# Side-chain preferences at an antibody interface with a Campylobacter AMP-binding enzyme

The surface covered by the binder brought together the start of a helix, a pair of strands joined by an acidic loop, and a proline-rich stretch bearing a tyrosine. It belonged to an AMP-binding enzyme from Campylobacter upsaliensis, of which the sequence shown may be a single domain.

Target sequence: ELGEIEAVLNSHEKIKNSACIFKDDKLIAFYESEEELDLKGFCKQKLPPYMIASSFVRVEKFTLNANGKIDRKILSERA

Starting antibody Fv: VH: QVQLVQSGAEVRKPGASTKVSCKASGYTFTDYQMHWVRQAPGQGLEWMGIIIPDNGYITYAQKLQGRVTMTRDTSTSTVYMELSSLRSEDTAVYYCARQEDGENSFYPPFDYWGQGTLVTVSS VL: QSVLTQPSSVSGTPGQRVTISCSGSSSNIGLGGPNWYQQLPGTAPKLLIYGRSKRASGVPDRFSGSKSGTSASLAISGLQSEDEADYYCAAVDFSISELVFGGGTKLTVL

Co-folded model of the target and the binder:
């Protein structure tokens, strides 16, 4: 359901992958990158205001679940 | 003290265009996003799109893409909505609505509304 | 028709408690909101409830909102004749990146 936001993040040349979690009425964007990035301005140019994440959290590498997909349960616990 | 005052009612023929204005006062115009919502007679509310006055960013409802244009004039604190190629089903009251500023962006509440502008499309 | 489903009408007598439901999906109500608006006859909508349960400024505490899963409810206790109006729920639908409104509920006070 948050795939459009993740697609925009993934279009950033320094982002390898991304996953968004919606928790406690906040949208949190996790992004896999080798460096901290300032993504709010980037997203504001490409998404409606109501789809801009409240916070952006860098990970070095996402943990994957048994199906080889990003383990969103672990991300929700980190949030 | 916050007010959104819209232009007056209009009657148009099919195929024409209409342009509705919404003048804001009582707050810093560029700090708040503006939405347009319409309501056909006897029917519910339909979101049309959003404009950010500070930078002119716009997003339109997909249903209206290609027919709607939203603009703003920061010197007069006014937003405009223009709808072209009018059809009878575009007959509606058109409202501008201000999005409350803050951390409510994911369920944007519209805290102030204009009085509405009736646009009638008739042959 | 509407992405958010509301009953077309509800009724009550003065002093009663009534509820108005808003059914959505995991793409909208299940993520955030809803907001609730009151529209008195012949007037623009007015914000009542935002963020599922927060009352807008000046709204009496007899208006309350709640949400469970993909469904939300507006409750009006101590029903008064001036509560006769149309009520709309609204949310962002993240699958289409747009705001959506429910079809509206006409409340009649008998």
């Amino acid at each position: 359901e948050l795939g459009e936001i993740e697609a925009v993040l993934n279009s950033h040349e320094k982002i390898k992958n991304s996953a968004c979690i919606f928790k406690d009425d906040k949208l949190i964007a996790f992004y896999e990158s080798e460096e901290e990035l300032d993504l709010k301005g980037f997203c504001k140019q490409k998404l409606p205001p109501y789809m801009i994440a409240s916070s952006f959290v860098r990970v070095e590498k996402f943990t994957l679940n048994a199906n080889g997909k990003i383990d969103r349960k672990i991300l929700s616990e980190r949030a | 003290q916050v007010q959104l005052v819209q232009s007056g009612a209009e009657v148009r023929k099919p195929g024409a265009s209409t342009k509705v204005s919404c003048k804001a006062s009582g707050y810093t115009f560029t700090d708040y996003q503006m939405h347009w919502v319409r309501q056909a007679p006897g029917q519910g509310l339909e979101w049309m799109g959003i404009i950010i006055p500070d930078n002119g960013y716009i997003t339109y409802a997909q249903k209206l893409q290609g027919r709607v244009t939203m603009t703003r004039d920061t010197s007069t604190s006014t937003v405009y909505m223009e709808l072209s190629s009018l059809r009878s089903e575009d007959t509606a009251v058109y409202y501008c609505a201000r999005q409350e500023d803050g951390e409510n962006s994911f369920y944007p509440p519209f805290d102030y509304w204009g009085q509405g502008t009736l646009v009638t499309v008739s042959s | 028709q509407s992405v958010l489903t509301q009953p077309s009408s509800v009724s009550g007598t003065p002093g009663q408690r009534v509820t108005i439901s808003c059914s959505g999906s995991s793409s909208n109500i299940g993520l955030g909101g809803p907001n609730w608006y009151q529209q008195l006859p012949g007037t623009a909508p007015k914000l009542l409830i935002y963020g599922r349960s927060k009352r807008a400024s000046g709204v009496p505490d007899r208006f309350s909102g709640s949400k469970s899963g993909t469904s939300a409810s507006l409750a009006i206790s101590g029903l008064q004749s001036e509560d006769e109006a149309d009520y709309y729920c609204a949310a962002v639908d993240f699958s289409i990146s747009e705001l959506v409104f429910g079809g509206g509920t006409k409340l009649t006070v008998l």

Residues are numbered sequentially along each chain, without an antibody numbering scheme. All structures and binding effects described here were computed, and none was measured.

In the starting design, heavy-chain CDR-H1 and CDR-H2 lay against target Leu47, Pro48 and Pro49, while CDR-H3 reached the strands. Light-chain CDR-L3 covered target Leu2, Glu4 and Met51, and both chains surrounded target Tyr50. Each trial mutated the best design so far, called the incumbent, and was compared with it.

## Trial 1

Light-chain Ser27, which grazed target Glu1, was changed to Ile, and light-chain Glu98, which grazed target Tyr50, to Gln. Predicted affinity fell, and the starting design was retained. The variant could not be placed reliably, and such faint original contacts did not explain the loss.

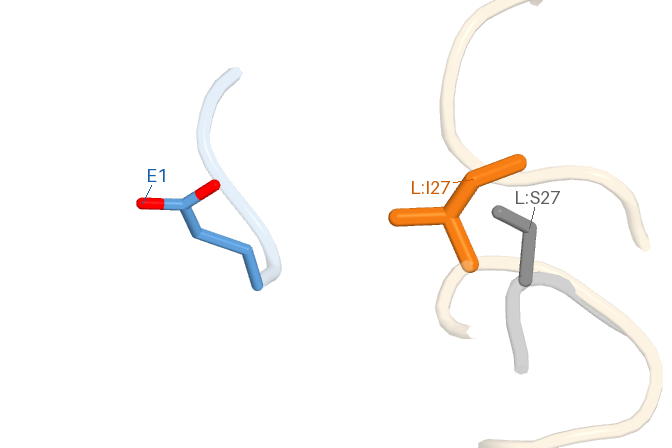
Light-chain Ser27 to Ile near target Glu1, with the old side chain gray, the new one orange and the target blue. Only one of the repeated predictions is pictured each time, with dashes for its possible hydrogen bonds; some don't hold up in repeat predictions, and the text doesn't count them.

## Trial 2

Heavy-chain Phe106 in CDR-H3, which rested on target Phe22, Leu27, Tyr50, Ile52 and Ala53, was changed to Gln. The mutation was predicted to improve binding, and the variant became the incumbent.

Glutamine still lay against target Phe22 and Leu27, but added hydrogen bonds to target Ser54 and the backbone of Leu27 and Ile52. This apparently hydrophobic site thus offered polar groups that an amide could probably satisfy and a phenyl ring could not. Elsewhere, heavy-chain Asn104 gained a backbone hydrogen bond to target Ser54, while target Asp25 gained one from light-chain Gly33 and a salt bridge with light-chain Lys67.

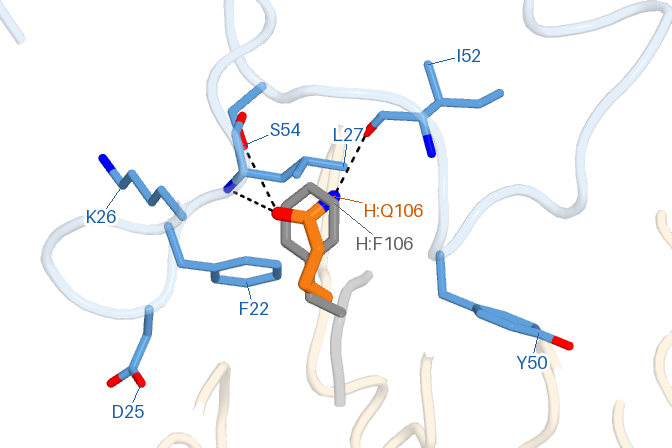
Heavy-chain Phe106 to Gln among target Phe22, Leu27, Ile52 and Ser54.

## Trial 3

Heavy-chain Thr59, on target Pro48, and heavy-chain Gln106, with its new hydrogen bonds, both became Ile. Light-chain Gly32, skimming target Phe22 and Asp25, became Asp, and light-chain Ser97, hydrogen-bonded to target Glu4 and Tyr50, became Tyr.

The modelled interaction became much weaker, and the incumbent stood. No dependable pose emerged. Losing the amide at heavy-chain 106 and placing an acid near target Asp25 were both plausible causes, though neither was isolated.

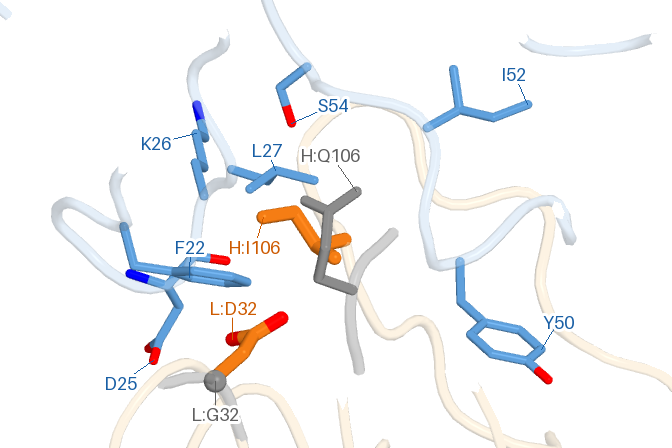
Heavy-chain Gln106 to Ile and light-chain Gly32 to Asp, overlaid on the earlier pose near target Phe22, Asp25 and Ser54.

## Trial 4

Heavy-chain Pro108, resting on target Tyr50, was changed to Trp, and light-chain Ser26, at the fringe of target Glu1, to Tyr. Predicted affinity dropped sharply, and both were discarded. The binding position became uncertain; tryptophan may have crowded target Tyr50 or reshaped CDR-H3.

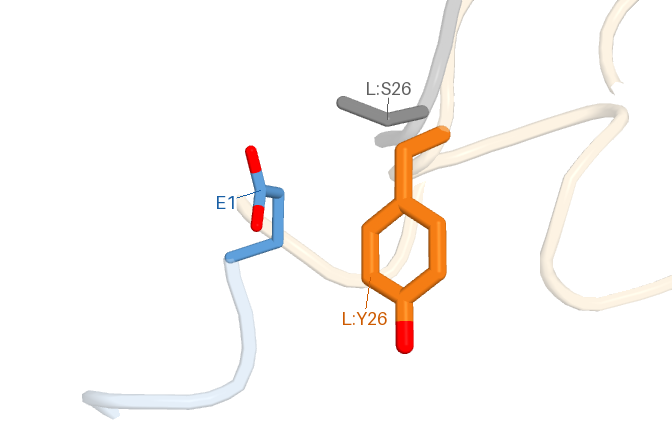
Light-chain Ser26 to Tyr, overlaid on the earlier pose beside target Glu1.

## Trial 5

Heavy-chain Tyr57, on target Leu47 and Pro48, and heavy-chain Tyr107, on target Asp25, both became His. Light-chain Ser27 to Asn and Gly32 to Gln altered marginal contacts with target Glu1 and with Phe22 and Asp25, respectively. The set was predicted to impair binding and was not kept.

Light-chain Gln32 lay against target Phe22 and hydrogen-bonded to the Asp25 backbone. However, heavy-chain His57 only brushed target Gln45, His107 made no stable contact, and Gln106 shifted from target Phe22 to Lys26. The lost packing probably outweighed the gains.

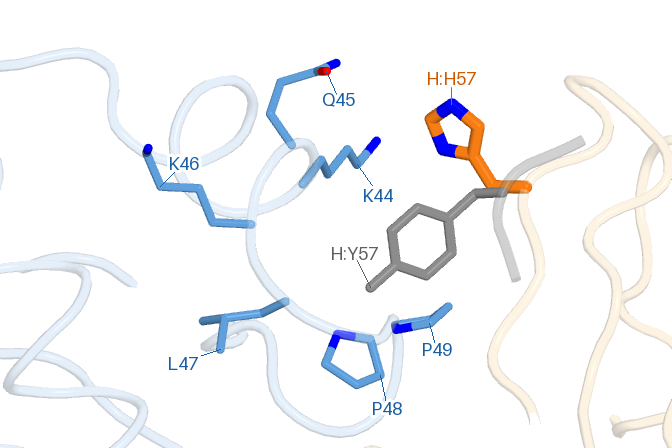
Heavy-chain Tyr57 to His beside target Gln45, Leu47 and Pro48.

## Trial 6

Heavy-chain Tyr57, on target Leu47 and Pro48, became Val. Three light-chain residues became Asn: Gly33, whose backbone bonded to target Asp25; Ser95, close to target Glu1; and Ser97, which engaged target Glu4, Tyr50 and Met51. Predicted affinity fell steeply, leaving the incumbent in place.

The asparagines largely preserved the local contacts, but heavy-chain Val57 merely grazed target Lys44 and Gln45, suggesting that it was a poor substitute for a ring. Hydrogen bonds to target Leu27 and Ser54 also disappeared, as did the salt bridge from light-chain Lys67 to target Asp25.

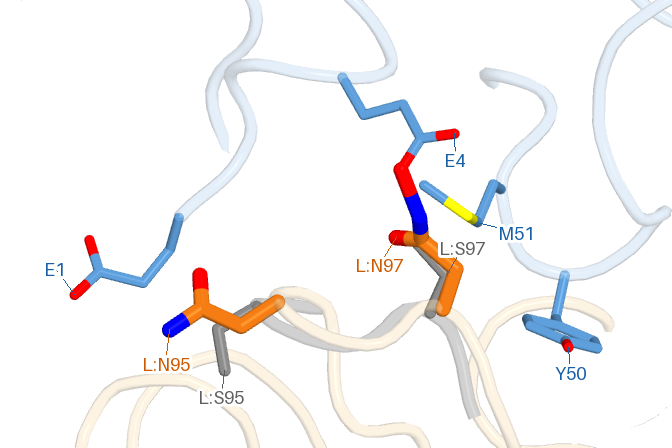
Light-chain Ser97 to Asn and Ser95 to Asn near target Glu1, Glu4, Tyr50 and Met51.

## Trial 7

Light-chain Gly32 in CDR-L1, only just touching target Phe22 and Asp25, was changed to Tyr. The modelled interaction weakened greatly, and glycine stayed.

The ring did settle against both residues, and light-chain Leu31 reached target Glu1 and Leu2. Yet heavy-chain Asn104 and Gln106 lost their hydrogen bonds to target Ser54, and heavy-chain Tyr107 left Asp25. The added bulk seemed to displace CDR-H3 from more valuable contacts.

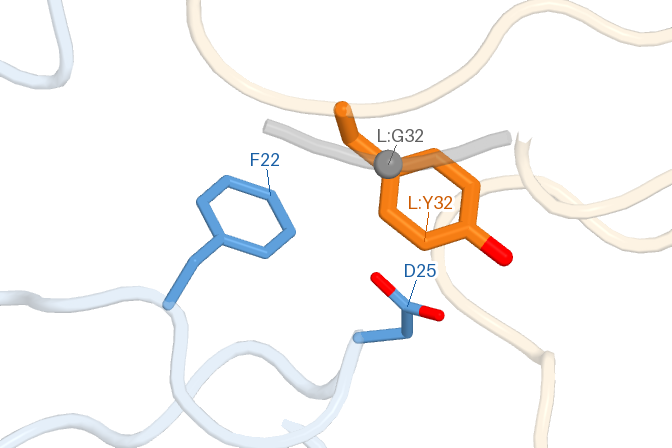
Light-chain Gly32 to Tyr beside target Phe22 and Asp25.

## Trial 8

Heavy-chain Ile50 in CDR-H2, which lay against target Pro49, was changed to Tyr. This was predicted to impair binding severely and was rejected. No convincing complex was obtained, perhaps because the space beside the proline suited a compact aliphatic group but could not hold a phenol ring.

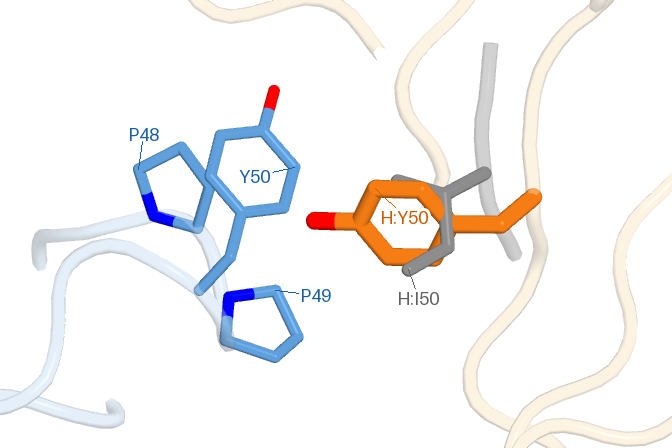
Heavy-chain Ile50 to Tyr near target Pro48, Pro49 and Tyr50.

## Trial 9

Light-chain Leu31, on target Phe22, became Lys, and light-chain Phe94, on target Leu2, Phe22 and Met51, became Tyr. Predicted affinity rose, and this variant took over as the incumbent.

Lysine lay along target Leu2 and Phe22 and formed a salt bridge with Glu1. Tyrosine kept the ring's packing and added a hydrogen bond to the target Tyr50 backbone. Each thus preserved a nonpolar contact while adding a polar one, although their contributions were not separated. The gain came despite heavy-chain Thr59 leaving target Pro48 and light-chain Gly33 losing its bond to target Asp25.

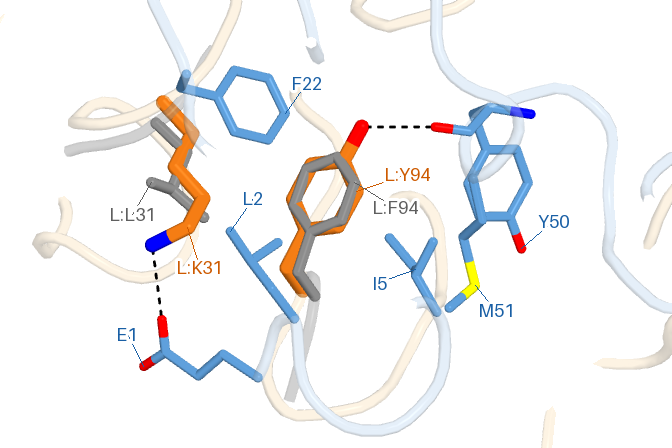
Light-chain Phe94 to Tyr and Leu31 to Lys among target Glu1, Leu2, Phe22, Tyr50 and Met51.

## Trial 10

Heavy-chain Ser105, lightly touching target Pro49, Tyr50, Ile52 and Ser54, became Phe. In the light chain, Arg52, salt-bridged to target Asp25, became Asn; Val92, on target Tyr50, became Tyr; and Ser95, near target Glu1, became Lys.

The modelled interaction was far weaker, so none was carried forward. With no trustworthy pose, the cause remained open, but removing the positive charge and inserting rings near target Tyr50 were both candidates.

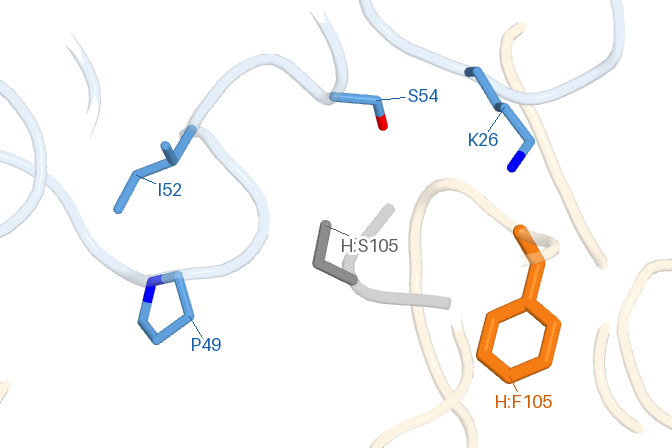
Heavy-chain Ser105 to Phe, overlaid on the earlier pose near target Pro49, Ile52 and Ser54.

## Trial 11

Light-chain Gly32, bordering target Phe22 and Asp25, became Leu. Light-chain Ser97, which hydrogen-bonded to target Glu4 and Tyr50 and touched Met51, became Pro. A large fall in predicted affinity left the incumbent unchanged.

Proline, lacking both a hydroxyl and a backbone NH, retained only the contact with target Met51. Leucine met target Phe22, Asp25 and Lys26, and heavy-chain Tyr107 gained a bond to the Asp25 backbone, but heavy-chain Gln106 lost its hold on target Phe22 and Ile52. Either mutation could have been costly.

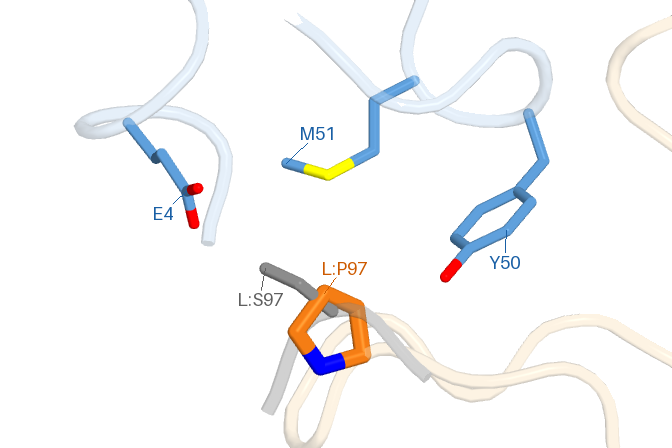
Light-chain Ser97 to Pro near target Glu4, Tyr50 and Met51.

## Trial 12

Light-chain Gly32, at the edge of target Phe22 and Asp25, was changed to Lys alone. The mutation was predicted to impair binding greatly and was dropped. The variant had no well-defined pose despite the nearby acid, suggesting that a small size or glycine's backbone freedom mattered more here than complementary charge.

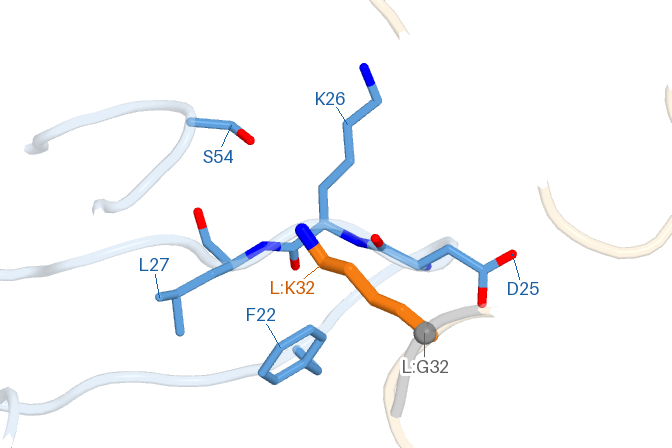
Light-chain Gly32 to Lys, overlaid on the earlier pose near target Phe22, Asp25 and Lys26.

## Trial 13

Heavy-chain Gln33, on target Pro49, became Tyr, and heavy-chain Tyr57, on target Leu47 and Pro48, became Phe. Heavy-chain Tyr32 to His and Asn104 to Lys involved residues then lacking stable target contact. The modelled interaction grew stronger, and all four mutations entered the incumbent.

Heavy-chain Tyr33 lay against target Pro49, and Phe57 extended its packing to target Lys46. Heavy-chain His32 and Lys104 made no lasting contact, and Pro108 left target Tyr50. Aromatic rings often pack well on proline, which may explain the gain, but no mutation could be credited individually.

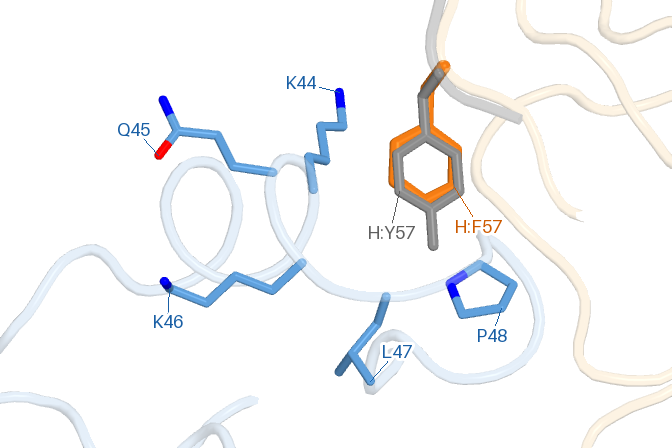
Heavy-chain Tyr57 to Phe beside target Lys46, Leu47 and Pro48.

## Trial 14

Heavy-chain Phe57, spanning target Lys46 to Pro48, became Leu, and light-chain Gly33, now scarcely touching target Asp25, became Phe. Predicted affinity fell substantially, and the incumbent was kept.

Light-chain Phe33 added no firm contact, and heavy-chain Leu57 only skimmed target Lys44, Gln45 and Leu47. Heavy-chain Pro108 regained target Tyr50, but Gln106 came away from target Leu27 and Ile52. Together with the histidine and valine variants, this suggested that heavy-chain 57 favored a six-membered aromatic ring.

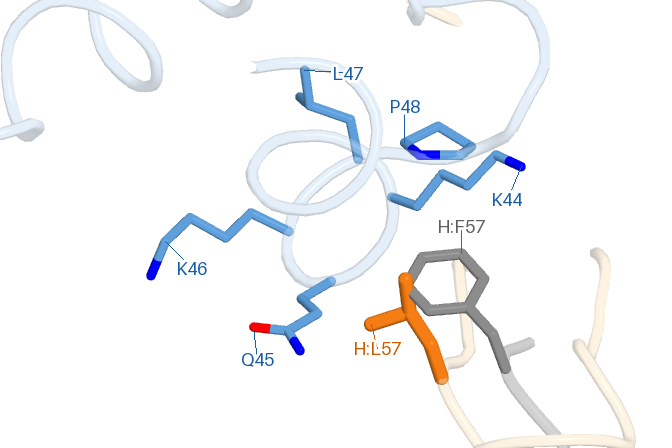
Heavy-chain Phe57 to Leu beside target residues Lys44 to Pro48.

## Trial 15

Heavy-chain Glu103, without a stable contact, became Gln, and heavy-chain Gln106, hydrogen-bonded to target Leu27, Tyr50, Ile52 and Ser54, became Tyr. Light-chain Ser26, grazing target Glu1, became His, and light-chain Gly32, grazing target Phe22 and Asp25, became Arg.

The combination was predicted to impair binding heavily and was set aside. Its placement was unresolved, plausibly because it both removed the amide at heavy-chain 106 and enlarged light-chain 32.

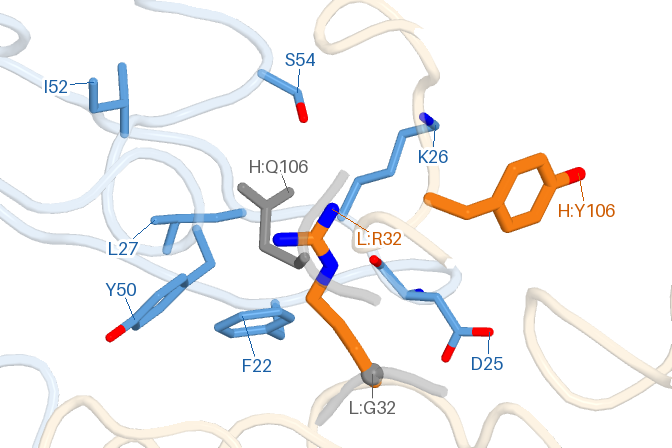
Heavy-chain Gln106 to Tyr and light-chain Gly32 to Arg, overlaid on the earlier pose near target Phe22, Asp25, Leu27 and Ser54.

## Trial 16

Heavy-chain Ile52, on target Pro49, was changed to Val. Light-chain Tyr94, which covered target Leu2, Phe22, Tyr50 and Met51 and bonded to the Tyr50 backbone, was changed to Ser. The modelled interaction became far weaker, and neither was retained. No reliable pose remained. Both mutations removed nonpolar surface, and losing the ring was probably the greater cost.

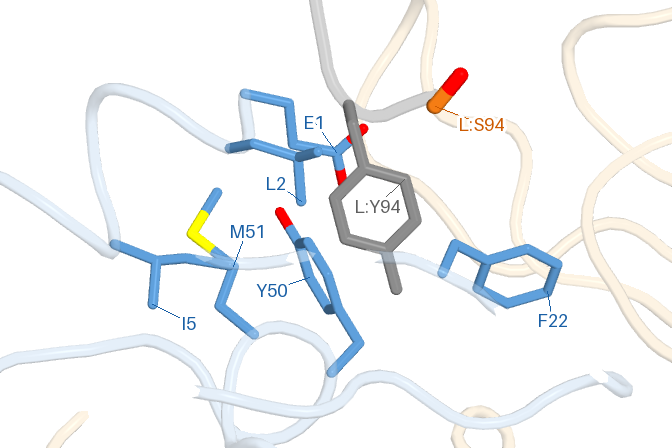
Light-chain Tyr94 to Ser near target Leu2, Phe22, Tyr50 and Met51.

## Trial 17

Heavy-chain Gln106, hydrogen-bonded to target Ser54 and the backbone of Leu27, Tyr50 and Ile52, was changed to His. Predicted affinity fell sharply, so glutamine remained.

Histidine contacted target Phe22, Lys26, Leu27 and Ala53 and kept the bond to Ser54, but made none to the backbone. Polarity alone therefore seemed insufficient: the rigid ring apparently could not reproduce the geometry of a flexible amide.

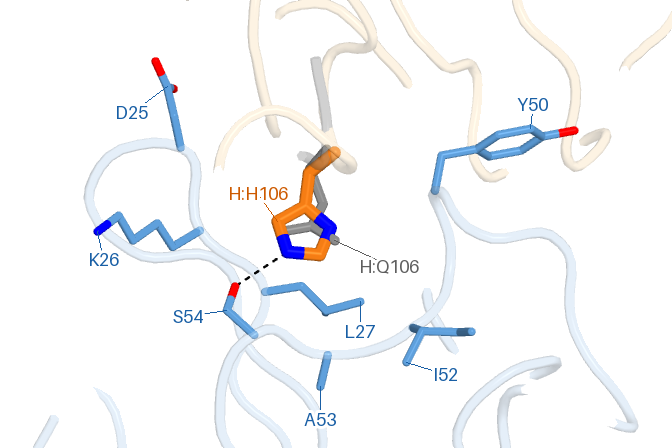
Heavy-chain Gln106 to His among target Leu27, Tyr50, Ile52 and Ser54.

## The resulting design and the preferences of the target

The best design arose in trial 13. It carried heavy-chain Tyr32 to His, Gln33 to Tyr, Tyr57 to Phe, Asn104 to Lys and Phe106 to Gln, with light-chain Leu31 to Lys and Phe94 to Tyr. Its predicted binding was far better than that of the starting design, and its interface was modelled with confidence.

Final antibody Fv: VH: QVQLVQSGAEVRKPGASTKVSCKASGYTFTDHYMHWVRQAPGQGLEWMGIIIPDNGFITYAQKLQGRVTMTRDTSTSTVYMELSSLRSEDTAVYYCARQEDGEKSQYPPFDYWGQGTLVTVSS VL: QSVLTQPSSVSGTPGQRVTISCSGSSSNIGKGGPNWYQQLPGTAPKLLIYGRSKRASGVPDRFSGSKSGTSASLAISGLQSEDEADYYCAAVDYSISELVFGGGTKLTVL

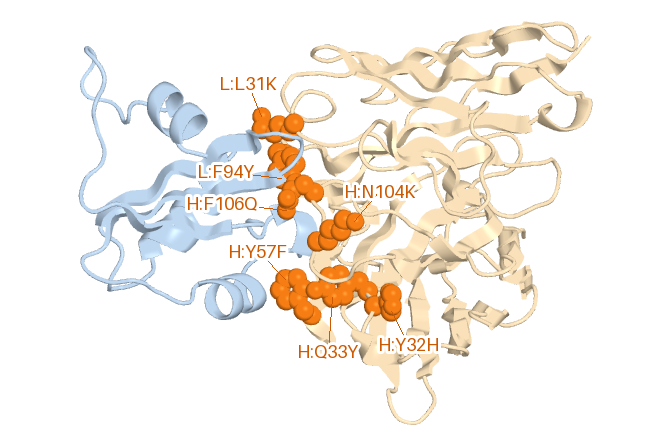
The final complex, with the target pale blue, the binder pale orange and side chains differing from the start as orange spheres.

The predictions most clearly favored glutamine at heavy-chain 106, where it bonded to target Ser54 and the nearby backbone. Along target Lys46 to Pro49 they favored nonpolar packing, with a six-membered ring at heavy-chain 57, isoleucines at 50 and 52 and, less certainly, tyrosine at 33. Target Tyr50 was enclosed by heavy-chain Trp47 and light-chain Val92, Tyr94 and Leu99, with Tyr94 also covering target Leu2, Phe22 and Met51.

At the acidic margins, the favored design placed light-chain Lys31 against target Glu1, light-chain Arg52 and Lys67 against target Asp25, and the small polar light-chain Ser97 against target Glu4. The predictions argued against replacing light-chain Gly32, putting tyrosine at heavy-chain 50, or adding packing at the expense of the hydrogen bonds made by heavy-chain Gln106.